Interviewer: The target is the ApaG protein from Thalassotalea: MTPSTLNTLANKIEVSVKSQFVTQIIDNNKPLFVFSYTITINNQSEQAVKLMSRYWLITDGEGEEVEVSGDGVIGEQPLIAAGASYQYSSGCHLSTPFGTMQGYYMMQTANNQSIKVTIPLFQLAQPYCVN

The starting design is a minibinder of 81 residues: DDEKIELIIALSEDIISKLSKAKKFNPADYYVAELWILAGKYAWDNGLASKKQKKKIKKAVKEWDDLVKEEEAKGRYKSLN

Predicted complex (target, then binder):
């Protein structure tokens, strides 16, 4: 496949995210704000793609950044068939009640060519409570 | 609340099951699992969990402890706590 065709393929891999504040806990006398997120990867292309690795940039409310990367997602490197979806849930914690996540997946085509699939920036936020 | 504790339990059970079958090691996934276990212990310690929820949390903690011992023996993981 050409670079232009690979970019077209990558644009047909839709990533959507739903995040949720789970709880605030106290760990070693410090508040931790715990979030979950569910990723849905919808392969709208005509080829299967294999999710090989992920990269995350996590930014808290004070601008502190943490990078997370590694092979697979939750111990799996799923093959996502043409027209199919794959969904998983994970989580993180922040030292502040809000922040953001963004990143990308590296996926592999049937011909072992790599494509980069962007994960759109999303917010992690504790719901505001007035009272 | 009750729904959040059920979520913590479900997330714990799901990730531990997946990691026990995983062929690829990545410490970030284990730290997420530890986060859910920590949240469950916090709910237990602060009287937020029902009797049924405590039973599920205890089971998840036991399964997590077993998995961690196996991975620590391989030198691939150190627990955050």

Where does it sit?

Designer: Its first two helices and the loop between them lie across target strands carrying Val22, Ile25, Val34, Arg54 and His93, and reach a target loop at Ile74 and Gly75. All structures and binding outcomes here are computed, not measured. Each mutant is compared with the baseline, the best design so far.

Interviewer: Is binding better after L11I+D29V, or not?

Designer: Not. It's predicted to be far worse, with no reliable pose. Binder Leu11 only grazes the target, but Asp29 forms a salt bridge with target Arg54 and hydrogen bonds to the Ile74 and Gly75 backbone. Valine can do neither, which probably matters more.

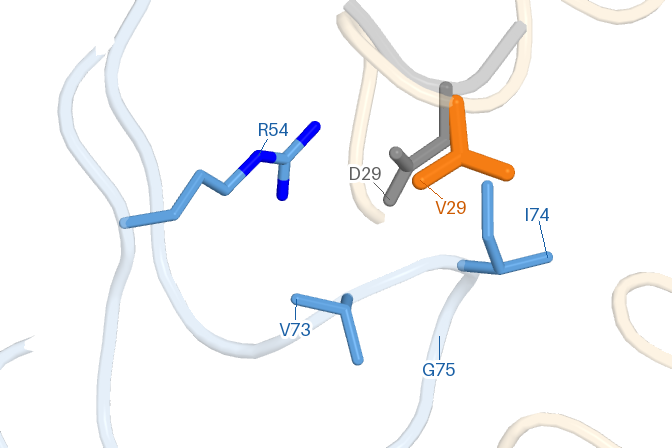
D29V overlaid on the baseline pose near target Arg54, Ile74 and Gly75, with the old side chain gray, the new orange and target residues blue. Each close-up shows one of several predicted models, with close polar atoms joined by dashes; some don't hold up in repeat predictions, and the text doesn't count them.

Interviewer: Does L7I+K24R+Y42F weaken binding?

Designer: Yes, in the prediction it does. Arg24 in the binder's loop gains a salt bridge to target Asp71, but Ile7 loses leucine's packing on target Val22, and Phe42 keeps target Ile25 while losing Ile26. Binder Lys4 also drops a backbone hydrogen bond. The losses seem to outweigh the gain.

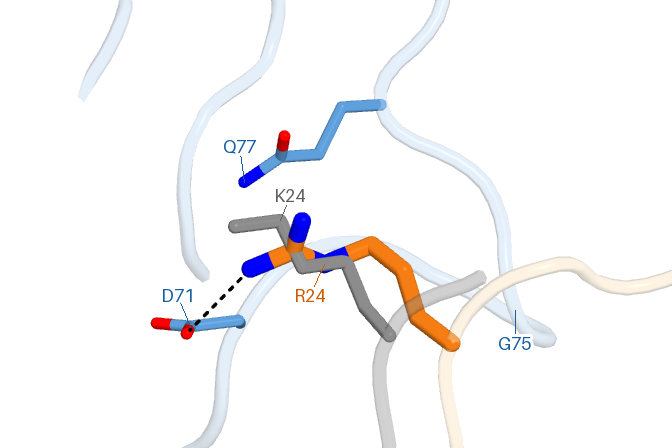
K24R with target Asp71, Gly75 and Gln77.

Interviewer: Can you tell me whether L7S+I8Q+N26H improves or worsens binding?

Designer: It's predicted to worsen it greatly, leaving placement uncertain. Leu7 and Ile8 in the first helix both cover target Val22, and polar replacements plausibly undo that greasy patch. His26 also puts a ring where asparagine rests on target Gly70.

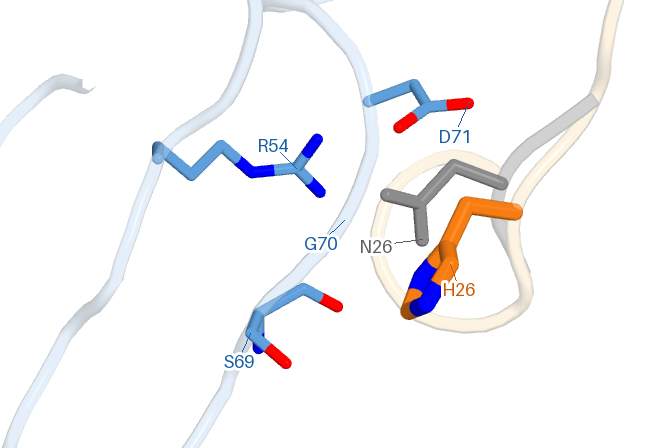
N26H with target Arg54, Ser69, Gly70 and Asp71.

Interviewer: Verdict on K4V+D29Q+L35T?

Designer: Strongly detrimental in the model, with no settled pose. Valine cannot make binder Lys4's hydrogen bonds to target Gln20 and Phe21, glutamine lacks Asp29's charge, and threonine is shorter and more polar than Leu35, which nestles against target Val34, Cys92 and His93. Any could be responsible.

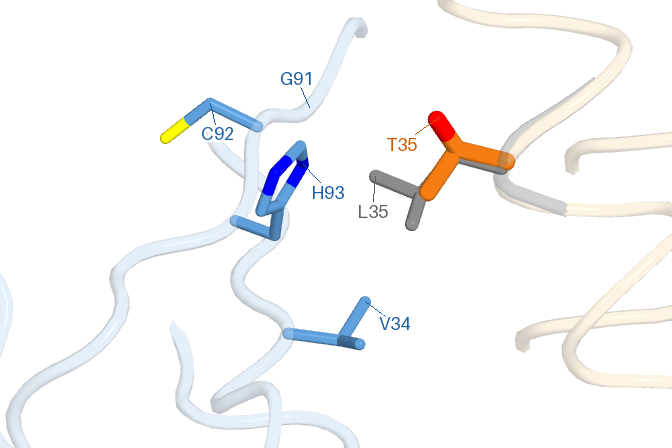
L35T overlaid on the baseline pose near target Val34, Cys92 and His93.

Interviewer: How would I8H+K18R+N26Q change engagement with the target?

Designer: It's expected to weaken it sharply, and no dependable pose emerges. The binder's Ile8 packs against target Val22, Lys18 against Ile74 and Asn26 against Gly70. Each replacement is bulkier and may fit poorly, even the arginine that preserves the charge.

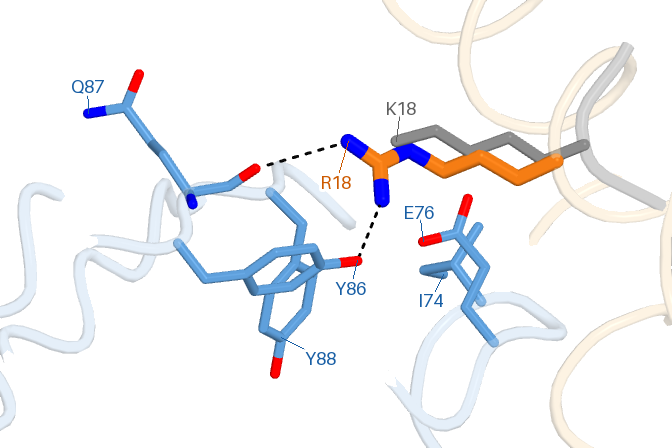
K18R with target Ile74, Glu76 and Tyr88.

Interviewer: Is binding better after L19I+V32Y?

Designer: No, it's computed to be much worse, without a convincing pose. Binder Leu19 only brushes the target loop. Val32, in the second helix, sits against target Gly91, where I suspect the helix lies too close to admit a tyrosine ring.

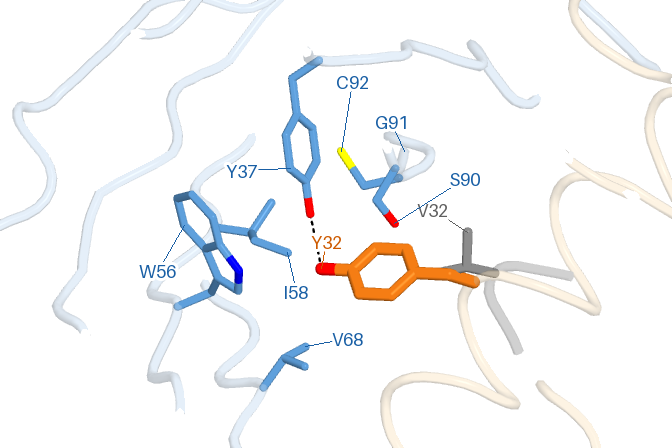
V32Y with target Val68, Ser90, Gly91 and Cys92.

Interviewer: Does K18E+K24L+D29A weaken binding?

Designer: Yes, heavily, according to the model, which cannot place it reliably. Alanine removes the carboxylate that pairs with target Arg54. The binder also gives up lysines lying against target Ile74 and Gln77, and Glu18 might be repelled by nearby target Glu76.

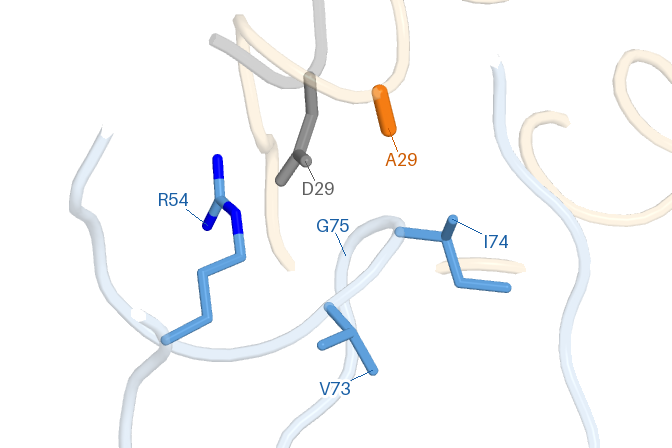
D29A with target Arg54, Ile74 and Gly75.

Interviewer: Does I15V+D29T+L35E improve or worsen binding?

Designer: It worsens predicted binding severely, and the pose is unresolved. Valine shortens binder Ile15's reach toward target Ile74, threonine cannot keep the Arg54 salt bridge, and glutamate brings charge to the patch around target Val34, where burying it would likely be costly.

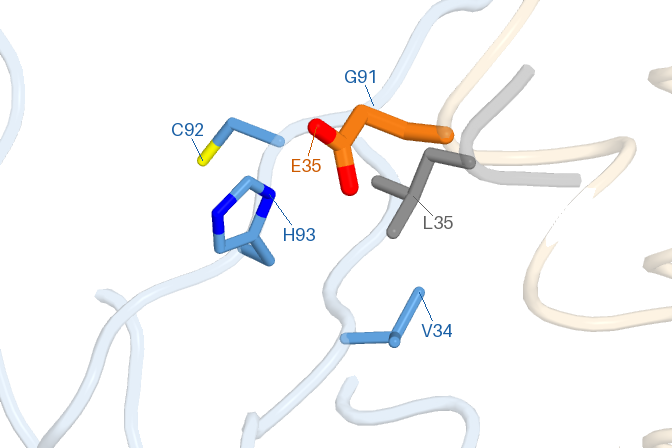
L35E with target Val34, Cys92 and His93.

Interviewer: Verdict on A28S+L80R?

Designer: Beneficial, as modelled, so this mutant becomes the baseline. Near the binder's tail, Leu80 has no steady contact, whereas Arg80 forms a salt bridge with target Asp27. Ser28, like alanine, only skims target Arg54 and Val68. Binder Tyr31 gains a hydrogen bond to target His93, while some contacts at binder positions 24, 26 and 29 fade. The salt bridge is a plausible cause, but neither swap is isolated.

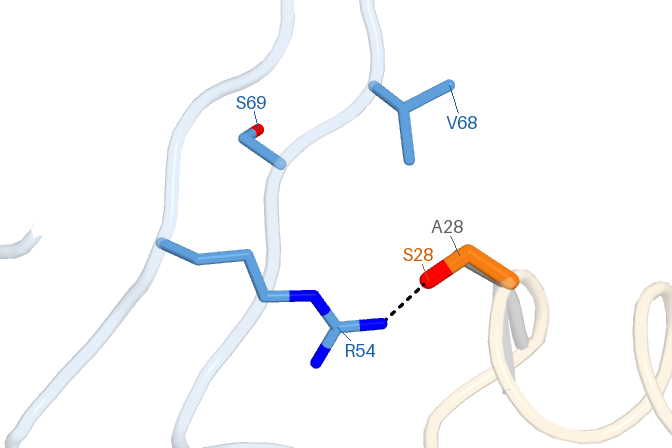
A28S with target Arg54, Val68 and Ser69.

Interviewer: How would K4E+L11F+W36A change engagement?

Designer: It weakens computed engagement drastically, with no trustworthy pose. Binder Trp36 spreads over target Val34, Ser36, Ser90 and Gly91, an area alanine cannot cover. Glu4 also reverses the charge beside target Phe21, and Phe11 adds bulk near target Ser89.

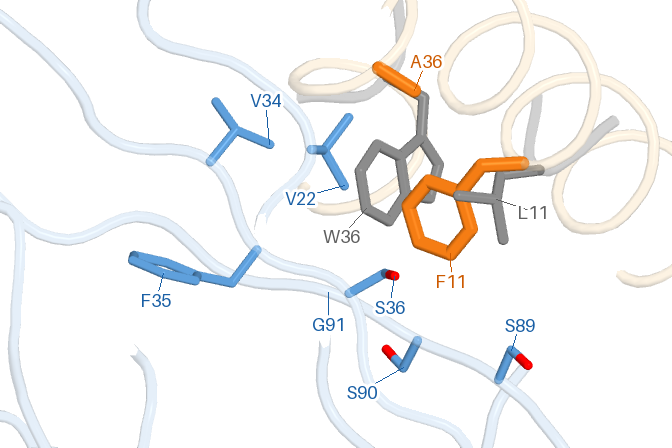
W36A and L11F with target Val34, Ser36, Ser89 and Gly91.

Interviewer: Is binding better after S28R+L38F+N81R, or not?

Designer: Not. The prediction is far worse. Binder Arg28 reaches target Val68 and the Gly91 backbone, but brings positive charge close to target Arg54, probably a repulsion. Phe38 loses most of leucine's packing on target Ile25, binder Leu35 loses target His93, and Arg81 finds no steady partner.

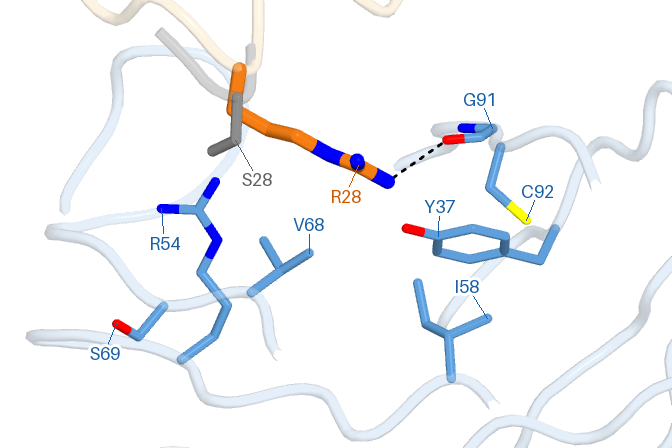
S28R with target Arg54, Val68 and Gly91.

Interviewer: Does K18Y+A22T weaken binding?

Designer: Yes, predicted binding falls steeply and the pose becomes uncertain. Binder Lys18 and Ala22 lie against target Ile74 and Gly75. A rigid ring and a branched side chain may crowd that loop.

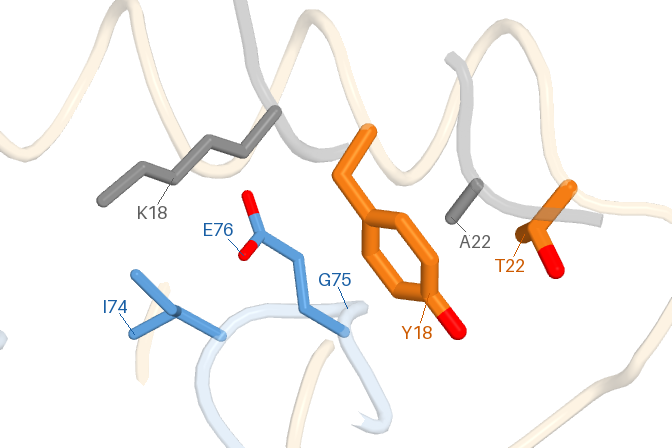
K18Y and A22T with target Ile74, Gly75 and Glu76.

Interviewer: Can you tell me whether I8T+N26D+R80D improves or worsens binding?

Designer: Worsens it, in the model. Binder Asp26 improves on asparagine's light contacts, gaining a salt bridge to target Arg54 and a hydrogen bond to the Asp71 backbone. But Asp80 forfeits the salt bridge to target Asp27, and Thr8 nearly lets go of target Val22. Those losses apparently dominate.

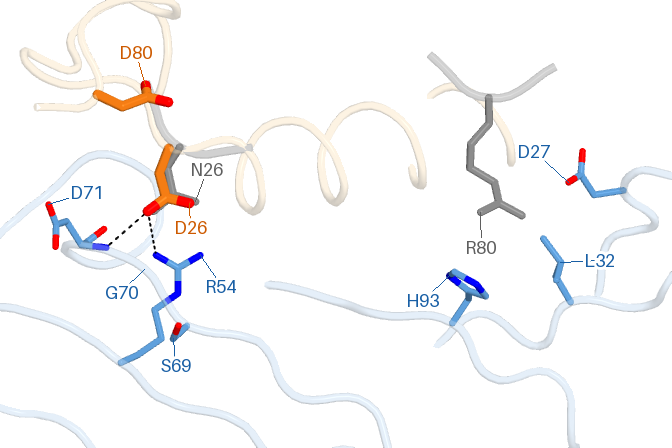
N26D and R80D with target Asp27, Arg54, Gly70 and Asp71.

Interviewer: Verdict on N26V+Y31Q+Y42H?

Designer: Predicted to be beneficial, and it's the new baseline. Val26 packs against target Gly70, which asparagine only grazes, and His42 keeps tyrosine's contact with target Ile25. Gln31 gives up target His93, and binder Val32 loses its packing. Meanwhile binder Lys4 hydrogen bonds to target Gln20, Ser28 to the Ser69 backbone, and Trp36 reaches Val22. The binder may simply seat better overall.

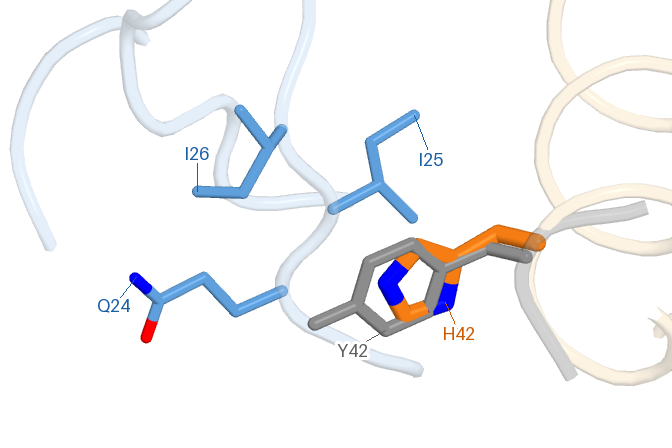
Y42H with target Gln24, Ile25 and Ile26.

Interviewer: How would D29N+L35I+L38Y change engagement?

Designer: It's expected to weaken it greatly, with no clear pose. Asparagine keeps binder Asp29's shape but lacks the charge for target Arg54. Isoleucine branches differently from leucine against target Val34, and tyrosine enlarges the side chain on target Ile25. Chemical similarity is no guarantee.

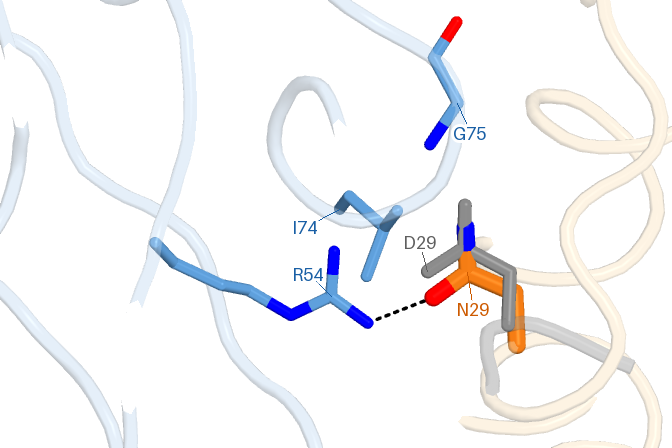
D29N with target Arg54, Ile74 and Gly75.

Interviewer: Is binding better after Y30G+A43V+D45N?

Designer: No, it's modelled as far worse, with placement in doubt. None of these second-helix residues steadily touches the target, so contacts don't explain it. Glycine might destabilize the helix, or valine crowd the binder's fold.

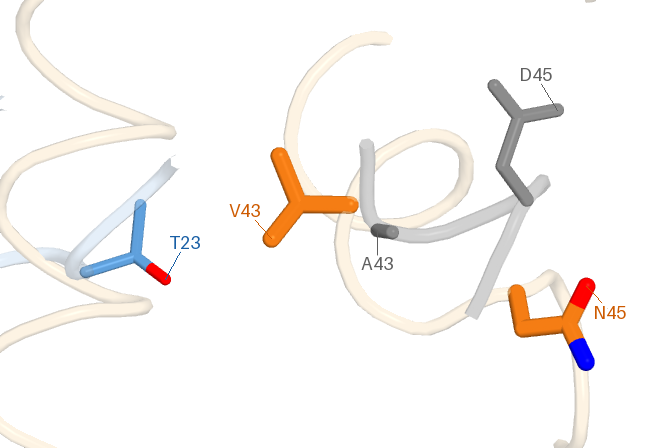
A43V and D45N overlaid on the baseline pose near target Thr23.

Interviewer: Does K4F+S28T+H42V weaken binding?

Designer: Yes, by a lot in the prediction, which offers no firm pose. Phenylalanine cannot reproduce binder Lys4's hydrogen bonds. Threonine adds a methyl where Ser28 bonds to target Arg54 and Ser69, and valine may fall short of target Ile25, which His42 touches.

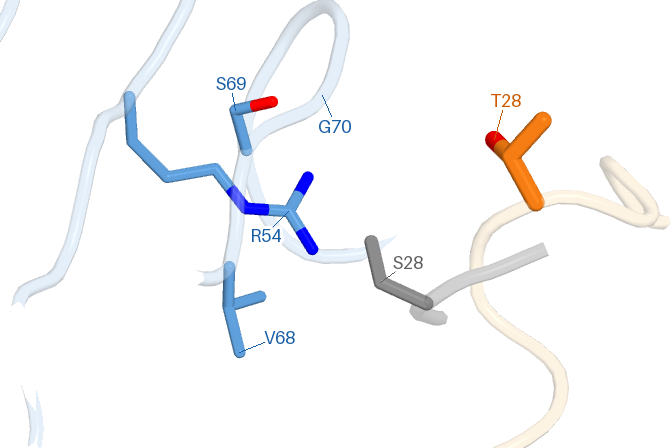
S28T overlaid on the baseline pose near target Arg54, Val68 and Ser69.

Interviewer: Does S20A+D66K+E70K improve or worsen binding?

Designer: It improves predicted binding and becomes the baseline. These positions, in the binder's first and third helices, make no steady target contact before or after, so the cause is unclear. Alanine's preference for helices or the more positive overall charge might help.

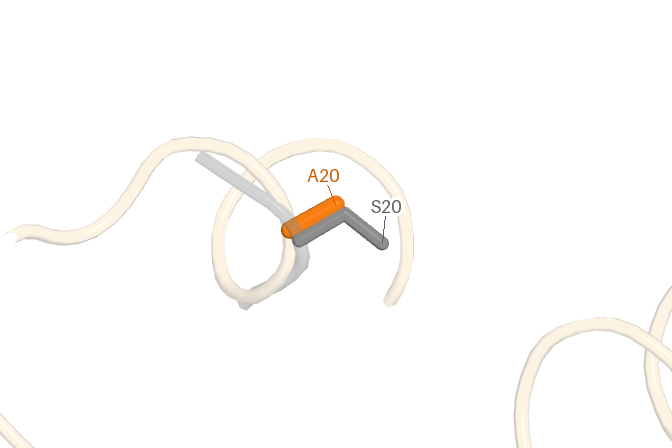
S20A, with no target residue close enough to draw.

Interviewer: Verdict on A22T+D29S+L38E?

Designer: Very detrimental in the model, with no credible pose. Serine lacks binder Asp29's charge and reach toward target Arg54. Threonine may crowd target Gly75, which Ala22 rests on, and glutamate puts charge where leucine grazes target Ile25.

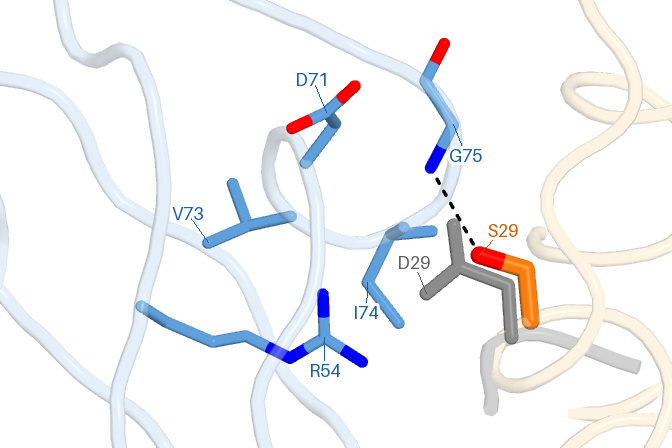
D29S with target Arg54, Ile74 and Gly75.

Interviewer: Which design comes out best?

Designer: The one carrying A28S+L80R, N26V+Y31Q+Y42H and S20A+D66K+E70K. It's predicted to bind far better than the start, with a confidently modelled interface.

Its sequence is: DDEKIELIIALSEDIISKLAKAKKFVPSDYQVAELWILAGKHAWDNGLASKKQKKKIKKAVKEWDKLVKKEEAKGRYKSRN

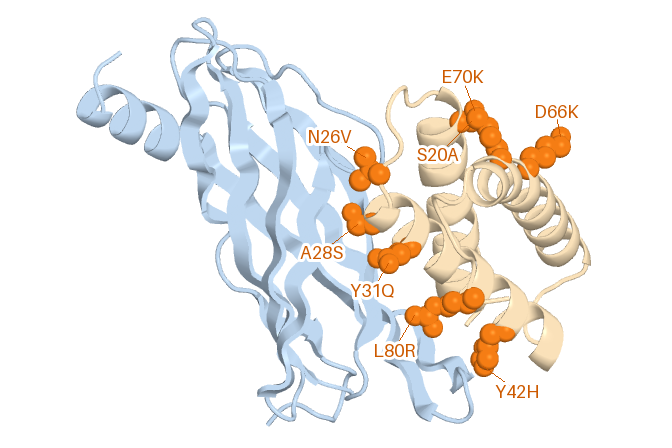
The final complex, with target pale blue, binder pale orange and side chains that differ from the start as orange spheres.

Interviewer: What does this target want from a binder?

Designer: The predictions favor aspartate at binder position 29, pairing with target Arg54 and bonding to the Ile74 and Gly75 backbone. Every mutant replacing it fares far worse, though always alongside other swaps. They also favor hydrophobic cover: binder Leu35 and Trp36 over target Val34 and the strand from Gly91 to His93, Ile8 on target Val22, and Ile15 on target Ile74.

Around that core, they favor compact side chains at binder positions 22, 26, 28 and 32, and a ring at 42 against target Ile25. Positive residues suit the edges, with binder Lys4 at target Gln20, Lys18 by Ile74 and Glu76, Lys24 at Asp71 and Arg80 at Asp27.

They argue against positive charge beside target Arg54, polar replacements in the hydrophobic patches, extra bulk against the target's glycines, and glycine within the binder's second helix.